# Mutating a nanobody against a HigB family toxin

The nanobody covered a mixed surface on its target, a HigB family toxin from a type II toxin-antitoxin system. Helical segments near the toxin's N terminus offered a largely nonpolar patch, beside which lay strands and a further helical region bearing both charged and aromatic side chains. All structures and binding outcomes described here came from computation rather than experiment.

Target sequence: MHVISEKMLREFWVVHPDSEAPLRAWSRVVNQAKWKTFADVREAIPHADLVGDLTVFNIGENRYRLIVAVHTNRGKVFVRHVLTHPEYDRGQWKEKPSPPRHQSKTKAPQRKDKPE

Starting nanobody: QVQLQESGGGLVQAGGSLRLTCALSERNSSITALGWFRQPPGKEREFVASLTVIEGITHYTDSVKGRFTISRDNAENTLYLQMNSLKTEDTAVYYCAAYERRFGRGSYYSLYWGQGTQVTVSS

The two are predicted to dock like this:
């Protein structure tokens, strides 16, 4: 499987240095894997959980959560989130970003003064 | 965009102490971690310490454990590095850093750096 993007993993371990070794180990396993089903994922990494369309891995003995989209037909694994366990438990990663009032920002023709 | 400014560097004798300060230009609720890094003469920048903003979890490189303490003052929007029992090998330019995470389709990280402050430890 091809991991996209390992840059997000590197950026995370800059401030979470105890995550580097386990994230590198995870990446090596995934880069050598040929997954066709979630059963294949769990055989390779027994603690993997399926949450909706996303797969969740425990990293660093439960200190971190790695959340990915596995695309078996494309042979790709898309990294979506790398979180501390408390950040994961808050559940904000499950929320779709609401379309902000970006229409009003780009078209806030409105007012010469401060909208809000 | 947050701006970072270090201060508190200087010349100190081995065994001495310094407290580095990093002022952040604005509060940003998307900042999830803060850190200190250093660049010794002729070497690459290396990790020193980090602090997670919400959980308060700290990490230290092995060479500074028990000697350095990272902390912050949320009211003054300031990060600190208390450096005790300084050694000549602690001589470096010290940088503070802030990590911003934004949620979108996934997480996006942005890293902000200060300009650095020189710490020189003489024997």
């Amino acid at each position: 499987m091809h991991v996209i993007s390992e840059k997000m993993l590197r950026e995370f371990w800059v401030v979470h240095p105890d995550s580097e070794a386990p994230l590198r180990a995870w990446s090596r396993v995934v880069n050598q894997a040929k997954w066709k089903t979630f059963a294949d994922v769990r055989e390779a990494i027994p603690h993997a959980d399926l949450v909706g369309d996303l797969t969740v891995f425990n990293i660093g003995e439960n200190r971190y959560r790695l959340i990915v989209a596995v695309h078996t037909n494309r042979g790709k694994v898309f990294v979506r989130h790398v979180l501390t366990h408390p950040e994961y438990d808050r559940g904000q990663w499950k929320e779709k970003p609401s379309p902000p009032r970006h229409q009003s920002k780009t078209k806030a023709p409105q007012r010469k003064d401060k909208p809000e | 965009q947050v701006q970072l400014q270090e201060s508190g560097g200087g010349l100190v004798q081995a065994g001495g102490s310094l407290r580095l300060t990093c002022a952040l230009s604005e509060r940003n609720s998307s900042i999830t971690a803060l850190g200190w890094f250093r660049q010794p003469p002729g070497k690459e920048r290396e990790f020193v310490a980090s602090l997670t903003v919400i959980e308060g979890i700290t990490h230290y490189t092995d060479s500074v454990k028990g000697r350095f303490t990272i902390s912050r003052d949320n009211a003054e929007n300031t990060l600190y590095l208390q450096m005790n029992s300084l050694k000549t090998e602690d001589t470096a330019v010290y940088y503070c850093a802030a990590y911003e995470r934004r949620f979108g389709r996934g997480s996006y990280y942005s890293l902000y750096w200060g300009q650095g402050t020189q710490v020189t430890v003489s024997s």

Residues were numbered sequentially along each chain, not by an antibody scheme. At the start, the nanobody's A33, F37, F47, S50 and Y99 surrounded target V14, V15 and P17. Its CDR2 loop reached toward target T84, P86 and R90, while CDR3 lay along target R80 to L83. Each mutant was made from the working design, the best so far, and compared with it. Mutations always refer to the nanobody.

## G104Y

G104, in CDR3, only grazed target P97. Replacing it with tyrosine was predicted to impair binding. The ring rested against target P97 and A108, but the nanobody shifted, bringing its R101 near the similarly positive target R90. That repulsion, or the loss of glycine's backbone freedom, may have outweighed the added packing.

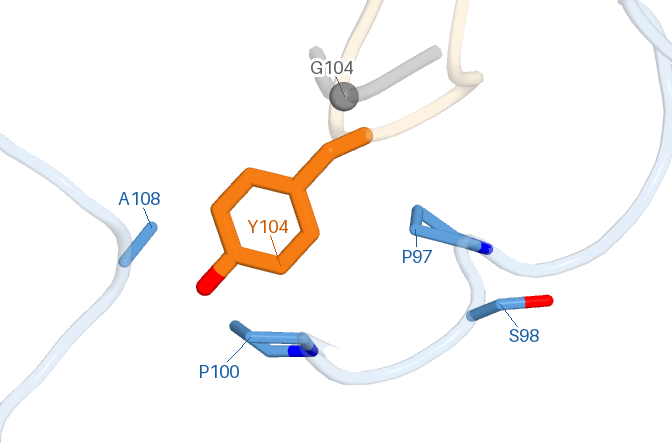
G104Y near target P97 and A108, with the old residue in gray, the new one in orange and target residues in blue. In every panel, a dashed line is a polar contact in that particular model; the text follows the consensus of the predictions, so the two can differ.

## S50Y + G104F

S50, in CDR2, lay against target V15 and hydrogen-bonded to its backbone, while G104 brushed target P97. Aromatic rings at both positions were predicted to be severely damaging. No reliable pose emerged. Crowding at the serine's site was plausible, but the two mutations could not be judged separately.

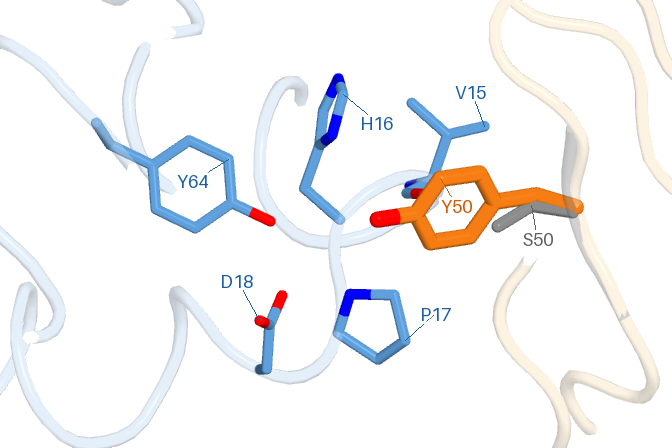
S50Y laid onto the earlier design's pose, beside target V15, H16, P17, D18 and Y64.

## S50R + G104P

The same serine on target V15 became arginine, and the glycine near target P97 became proline. This pair was predicted to impair binding, and the nanobody could not be placed with confidence. Arginine needs far more room than serine and proline restricts the backbone, so either could have contributed.

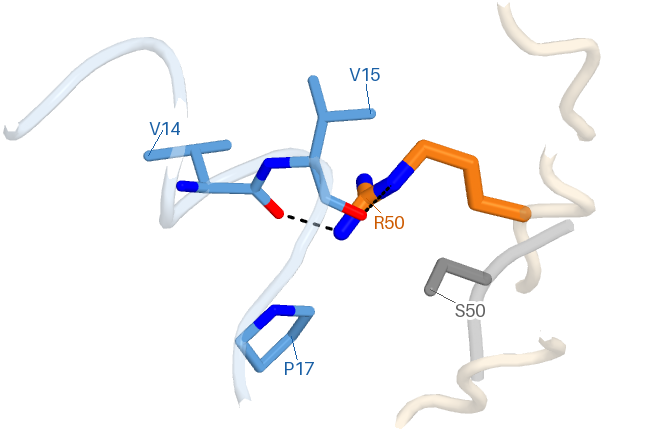
S50R with target V14, V15 and P17.

## Y99E

Y99, in CDR3, rested on target V15. Glutamate here was predicted to be tolerated, with no clear gain, so tyrosine stayed. E99 still touched target V15, as the nanobody's F37 now did too, while its R101 lost contact with target L83. Glutamate's methylene groups apparently supplied the limited packing that the ring provided in this design.

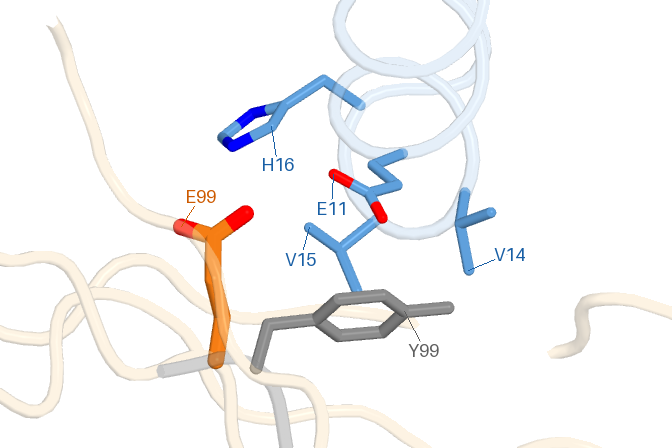
Y99E with target E11, V14, V15 and H16.

## E55M + H59N

In CDR2, E55 hydrogen-bonded to target T84 and touched target P86, but sat close to the negative target E87. H59 lay against target P17 and D18. Changing them to methionine and asparagine was predicted to be damaging. The pose was too uncertain to interpret. Any relief from removing the charge may have been offset by losing the hydrogen bond or the histidine's packing.

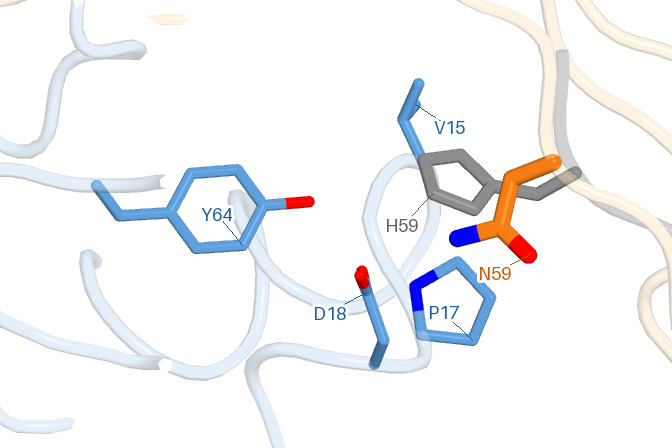
H59N with target V15, P17, D18 and Y64.

## S50K + F103V

Lysine replaced the serine bonded to target V15, and valine replaced F103, a CDR3 residue nestled among target H81, L83, Q92 and W93. Together they were predicted to impair binding greatly. No dependable complex was obtained, and this mutant alone could not distinguish added bulk and charge at one site from a lost ring at the other.

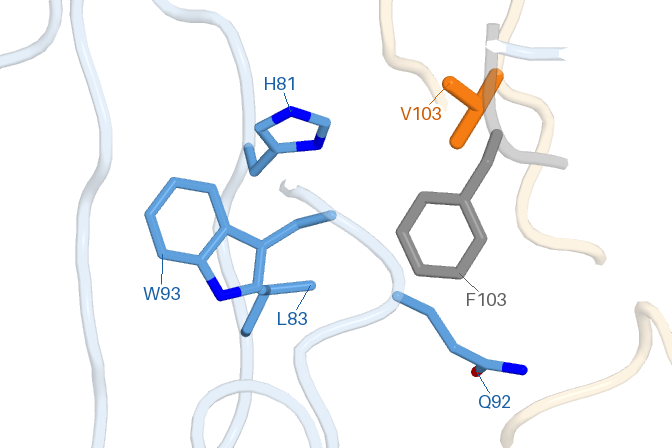
F103V laid onto the earlier design's pose, among target H81, L83, Q92 and W93.

## F103V

Here F103 alone was changed, removing the ring from target H81, L83, Q92 and W93. The mutation was predicted to leave binding about the same and was not kept.

Valine made no lasting contact, and the nanobody's R101 lost its salt bridge to target E87. In the shifted pose, however, nanobody F37 reached target V15, L111 reached target E11, and Y109 hydrogen-bonded to target H81. These gains may have compensated. The result also pointed to S50K as the main liability in the preceding pair.

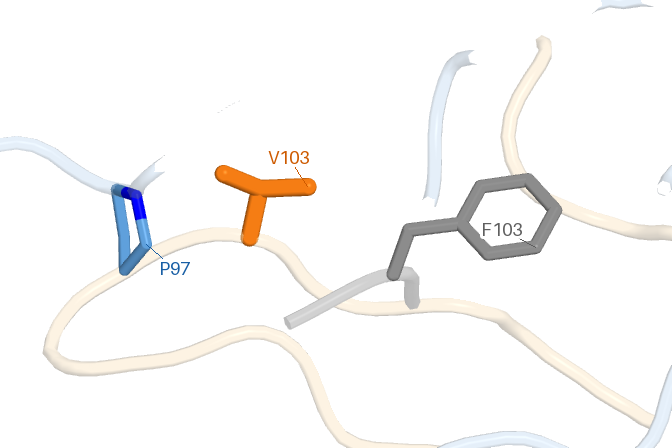
F103V near target P97, with the old binder laid onto the new pose.

## E55D

E55, which contacted target T84 and P86 and lay near the like charge of target E87, was shortened by one methylene. This was predicted to improve binding greatly, and the mutant became the working design.

Aspartate gave up the hydrogen bond and only skimmed target P86, but the close approach to target E87 disappeared. Its neighbours gained packing: T52 against target H16, and I54 against target P86 and E87. The shorter side chain probably eased repulsion and let CDR2 settle, showing how a residue can help by touching less.

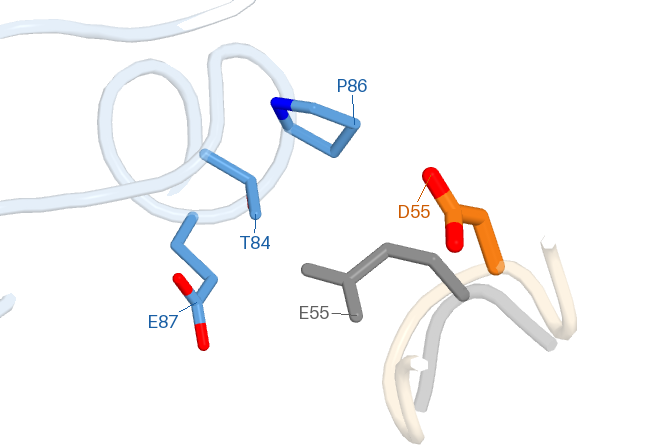
E55D with target T84, P86 and E87.

## T52Y

With D55 in place, T52 in CDR2 leaned on target H16. Tyrosine at this position was predicted to be highly damaging. It kept that contact, reached target T84 and hydrogen-bonded to target Y64, while the nanobody's Y99 left target E11 and met target H16. The large ring may have disturbed its surroundings, although the contacts alone did not explain so large a loss.

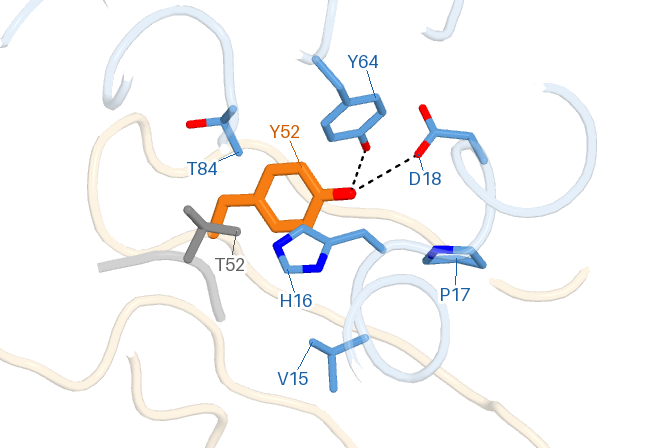
T52Y with target H16, Y64 and T84.

## F103Y

F103 still sat among target H81, L83, Q92 and W93. Adding a hydroxyl was predicted to be neutral, and phenylalanine was retained. The pose moved, and tyrosine kept all those partners except target H81. As with valine, the interface seemed able to adjust around this position.

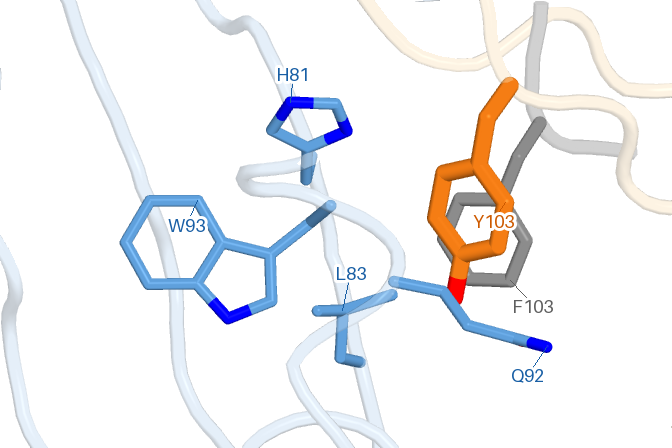
F103Y with target H81, L83, Q92 and W93.

## T52S + R105L

T52 touched target H16, while R105 in CDR3 now had only glancing contact with target P97 and S98. The change to serine and leucine was predicted to impair binding severely. In a shifted pose, L105 lay against target R80, but S52 had no stable partner. Losing threonine's methyl group may have mattered, though its effect could not be separated from the arginine's replacement.

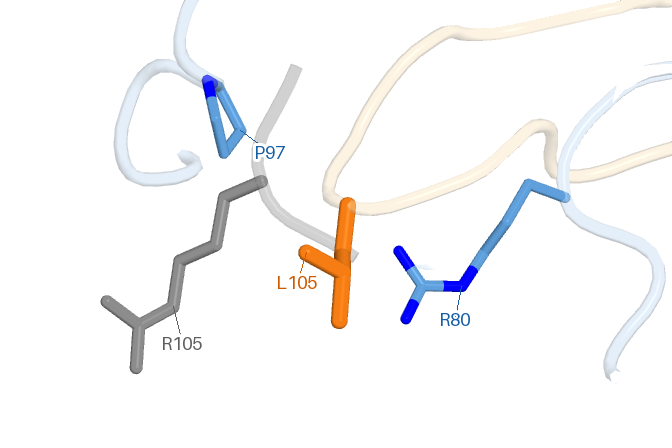
R105L near target R80 and P97, with the old binder laid onto the new pose.

## T32S + S107G

T32 in CDR1 scarcely reached target E87. S107 in CDR3, initially hydrogen-bonded to target R80 and H81, by now only brushed them. Trimming both side chains was predicted to be advantageous, and both mutations joined E55D in the working design.

S32 remained marginally in contact with target E87, G107 made no persistent contact, and the nanobody's R105 settled against target S98. Less bulk or greater flexibility may have helped the loops fit, but neither mutation could be credited alone.

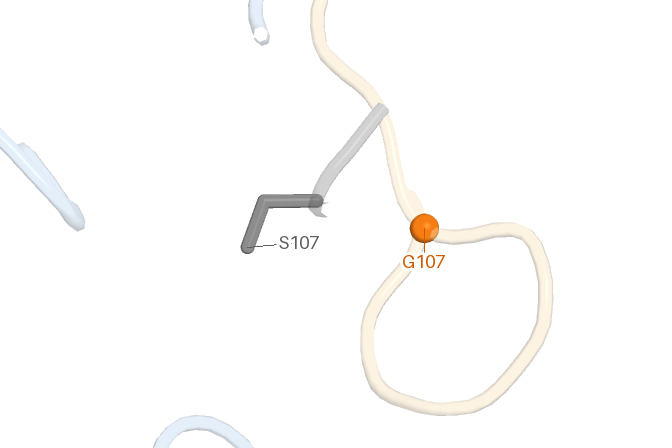
S107G with the old binder laid onto the new pose and no target residue close enough to be drawn.

## Y99I + Y108E

In the new working design, Y99 spanned target E11, F12 and V15, whereas Y108, also in CDR3, had no regular target partner. Replacing both was predicted to be very damaging. I99 retained only target V15, and E108 found no partner. The pose shifted, separating nanobody R105 from target S98 and breaking a hydrogen bond between nanobody Y109 and target H81. Reduced packing at position 99 was a possible cause, as was the new charge at 108.

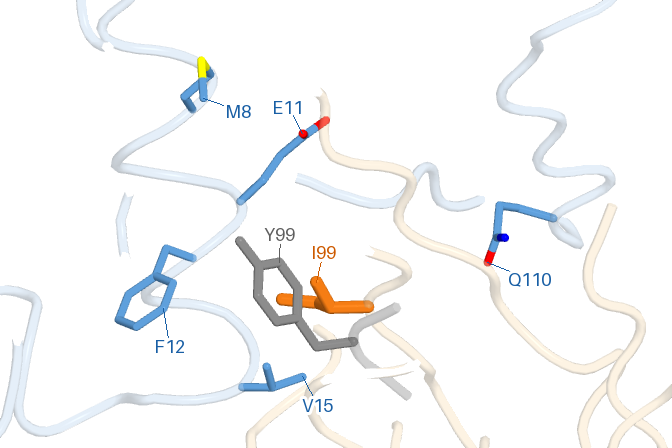
Y99I with target M8, E11, F12 and V15.

## S50W

S50, still hydrogen-bonded to the backbone of target V15, became tryptophan. A large loss of binding was predicted, and no trustworthy pose was found. Every mutant with a larger residue here had fared poorly, and this one isolated the position. The likely explanation was a tight space suited to a small hydrogen-bonding side chain.

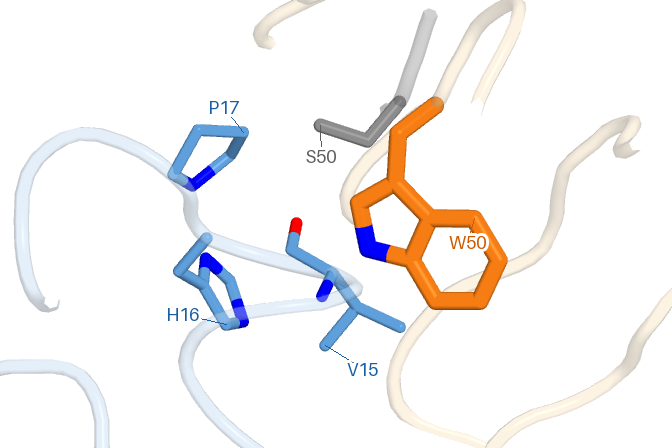
S50W with target V15, H16 and P17.

## T52I + R101D

T52 rested on target H16, while R101 in CDR3 lay against target L83 and formed a salt bridge with target E87. Isoleucine and aspartate together were predicted to impair binding. I52 kept its contact, but D101 traded both of arginine's interactions for a hydrogen bond to target H81, and the pose moved. Reversing the charge near a glutamate was a reasonable suspect, although it was never tested alone.

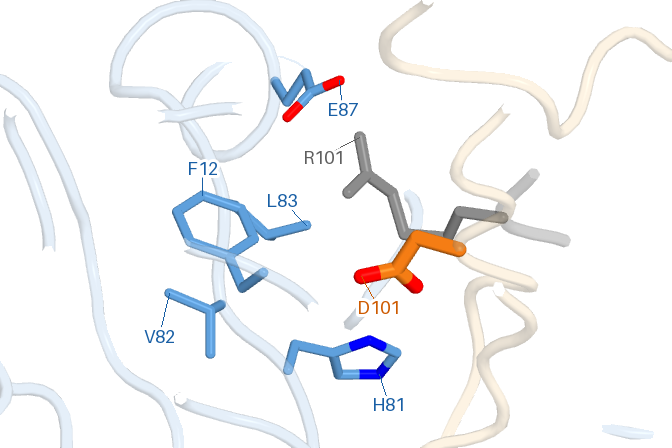
R101D with target H81, L83 and E87.

## F103Y + L111I

F103 contacted target H81, L83, Q92 and W93, and L111 in CDR3 covered target E11 and V14. These two conservative mutations were predicted to be severely damaging. Y103 lost target H81, I111 kept both partners, and nanobody R105 left target S98 as the pose shifted. Such modest changes did not explain the size of the effect. F103Y had been tolerated in an earlier working design, so suspicion fell on isoleucine's different branching or on the combination.

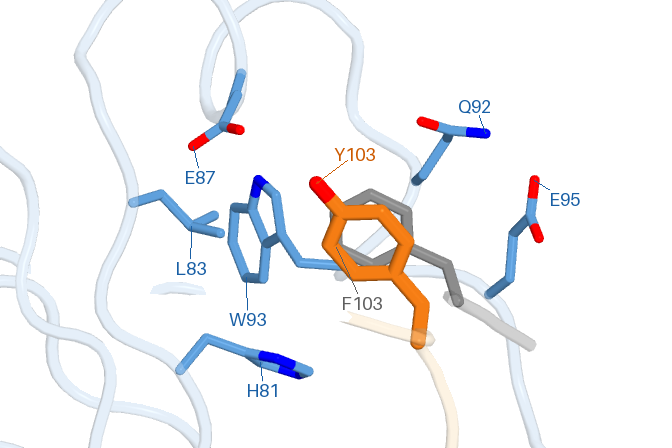
F103Y with target H81, L83, E87, Q92, W93 and E95.

## Y99L

Leucine replaced the tyrosine lying across target E11, F12 and V15. This was predicted to impair binding greatly. L99 held target F12 and V15 but lost target E11. The nanobody shifted, its R105 left target S98, and its Y109 switched its hydrogen bond from target H81 to the backbone of target V82.

Glutamate had been tolerated when Y99 packed only against target V15. The ring probably mattered more once it covered a broader patch, a reminder that a position's tolerance can depend on the rest of the design.

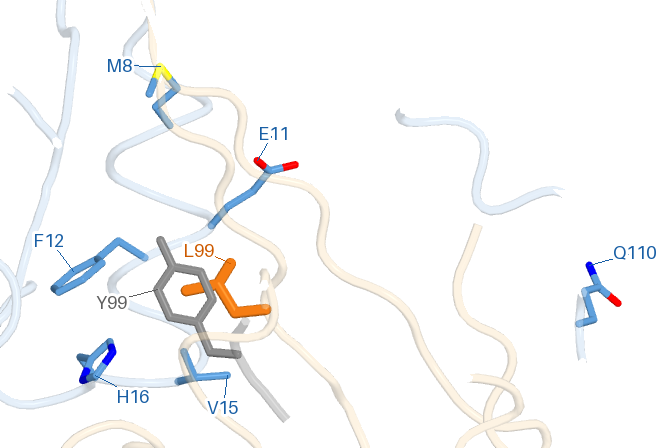
Y99L with target E11, F12, V15 and H16.

## The resulting design and what the target wanted

The best design carried T32S + E55D + S107G and was predicted to bind far better than the start, with a confidently modelled interface.

Final nanobody: QVQLQESGGGLVQAGGSLRLTCALSERNSSISALGWFRQPPGKEREFVASLTVIDGITHYTDSVKGRFTISRDNAENTLYLQMNSLKTEDTAVYYCAAYERRFGRGGYYSLYWGQGTQVTVSS

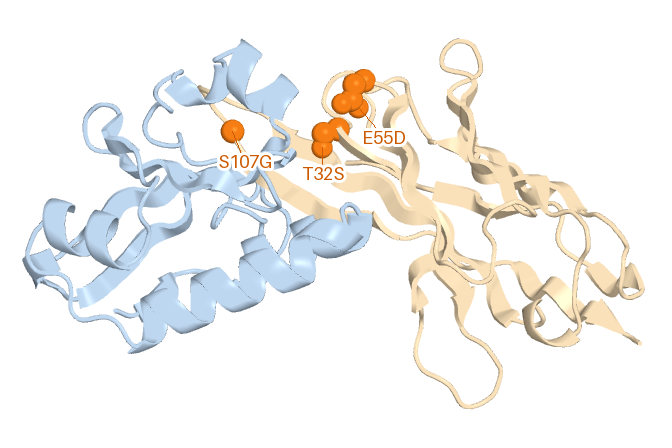
The whole final complex, with the target in pale blue, the binder in pale orange and the side chains that differ from the start as orange spheres.

Over the target's N-terminal patch, the predictions favored nonpolar packing: nanobody A33 on target V15, F47 on target P17, and F37, L111 and W113 around target V14. Within this area they favored a small hydrogen-bonding serine at nanobody position 50, threonine at 52 against target H16, and tyrosine at 99 across target E11, F12 and V15.

Near target P86 and E87, they favored a short aspartate at nanobody position 55, with I54 packing alongside and a positive R101 supplying the salt bridge. Nanobody H59 added hydrogen bonds to target D18 and R63, as did Y109 to target H81. Small residues at 32 and 107 were favored as a pair, while position 103 accepted valine or tyrosine as single mutations despite its extensive contacts.

The predictions argued against bulk at nanobody positions 50, 52 and 104, and against aliphatic replacements for Y99 once it spanned its wider patch. More tentatively, because these came only in pairs, they discouraged reversing the charge at 101 or changing the branching at 111.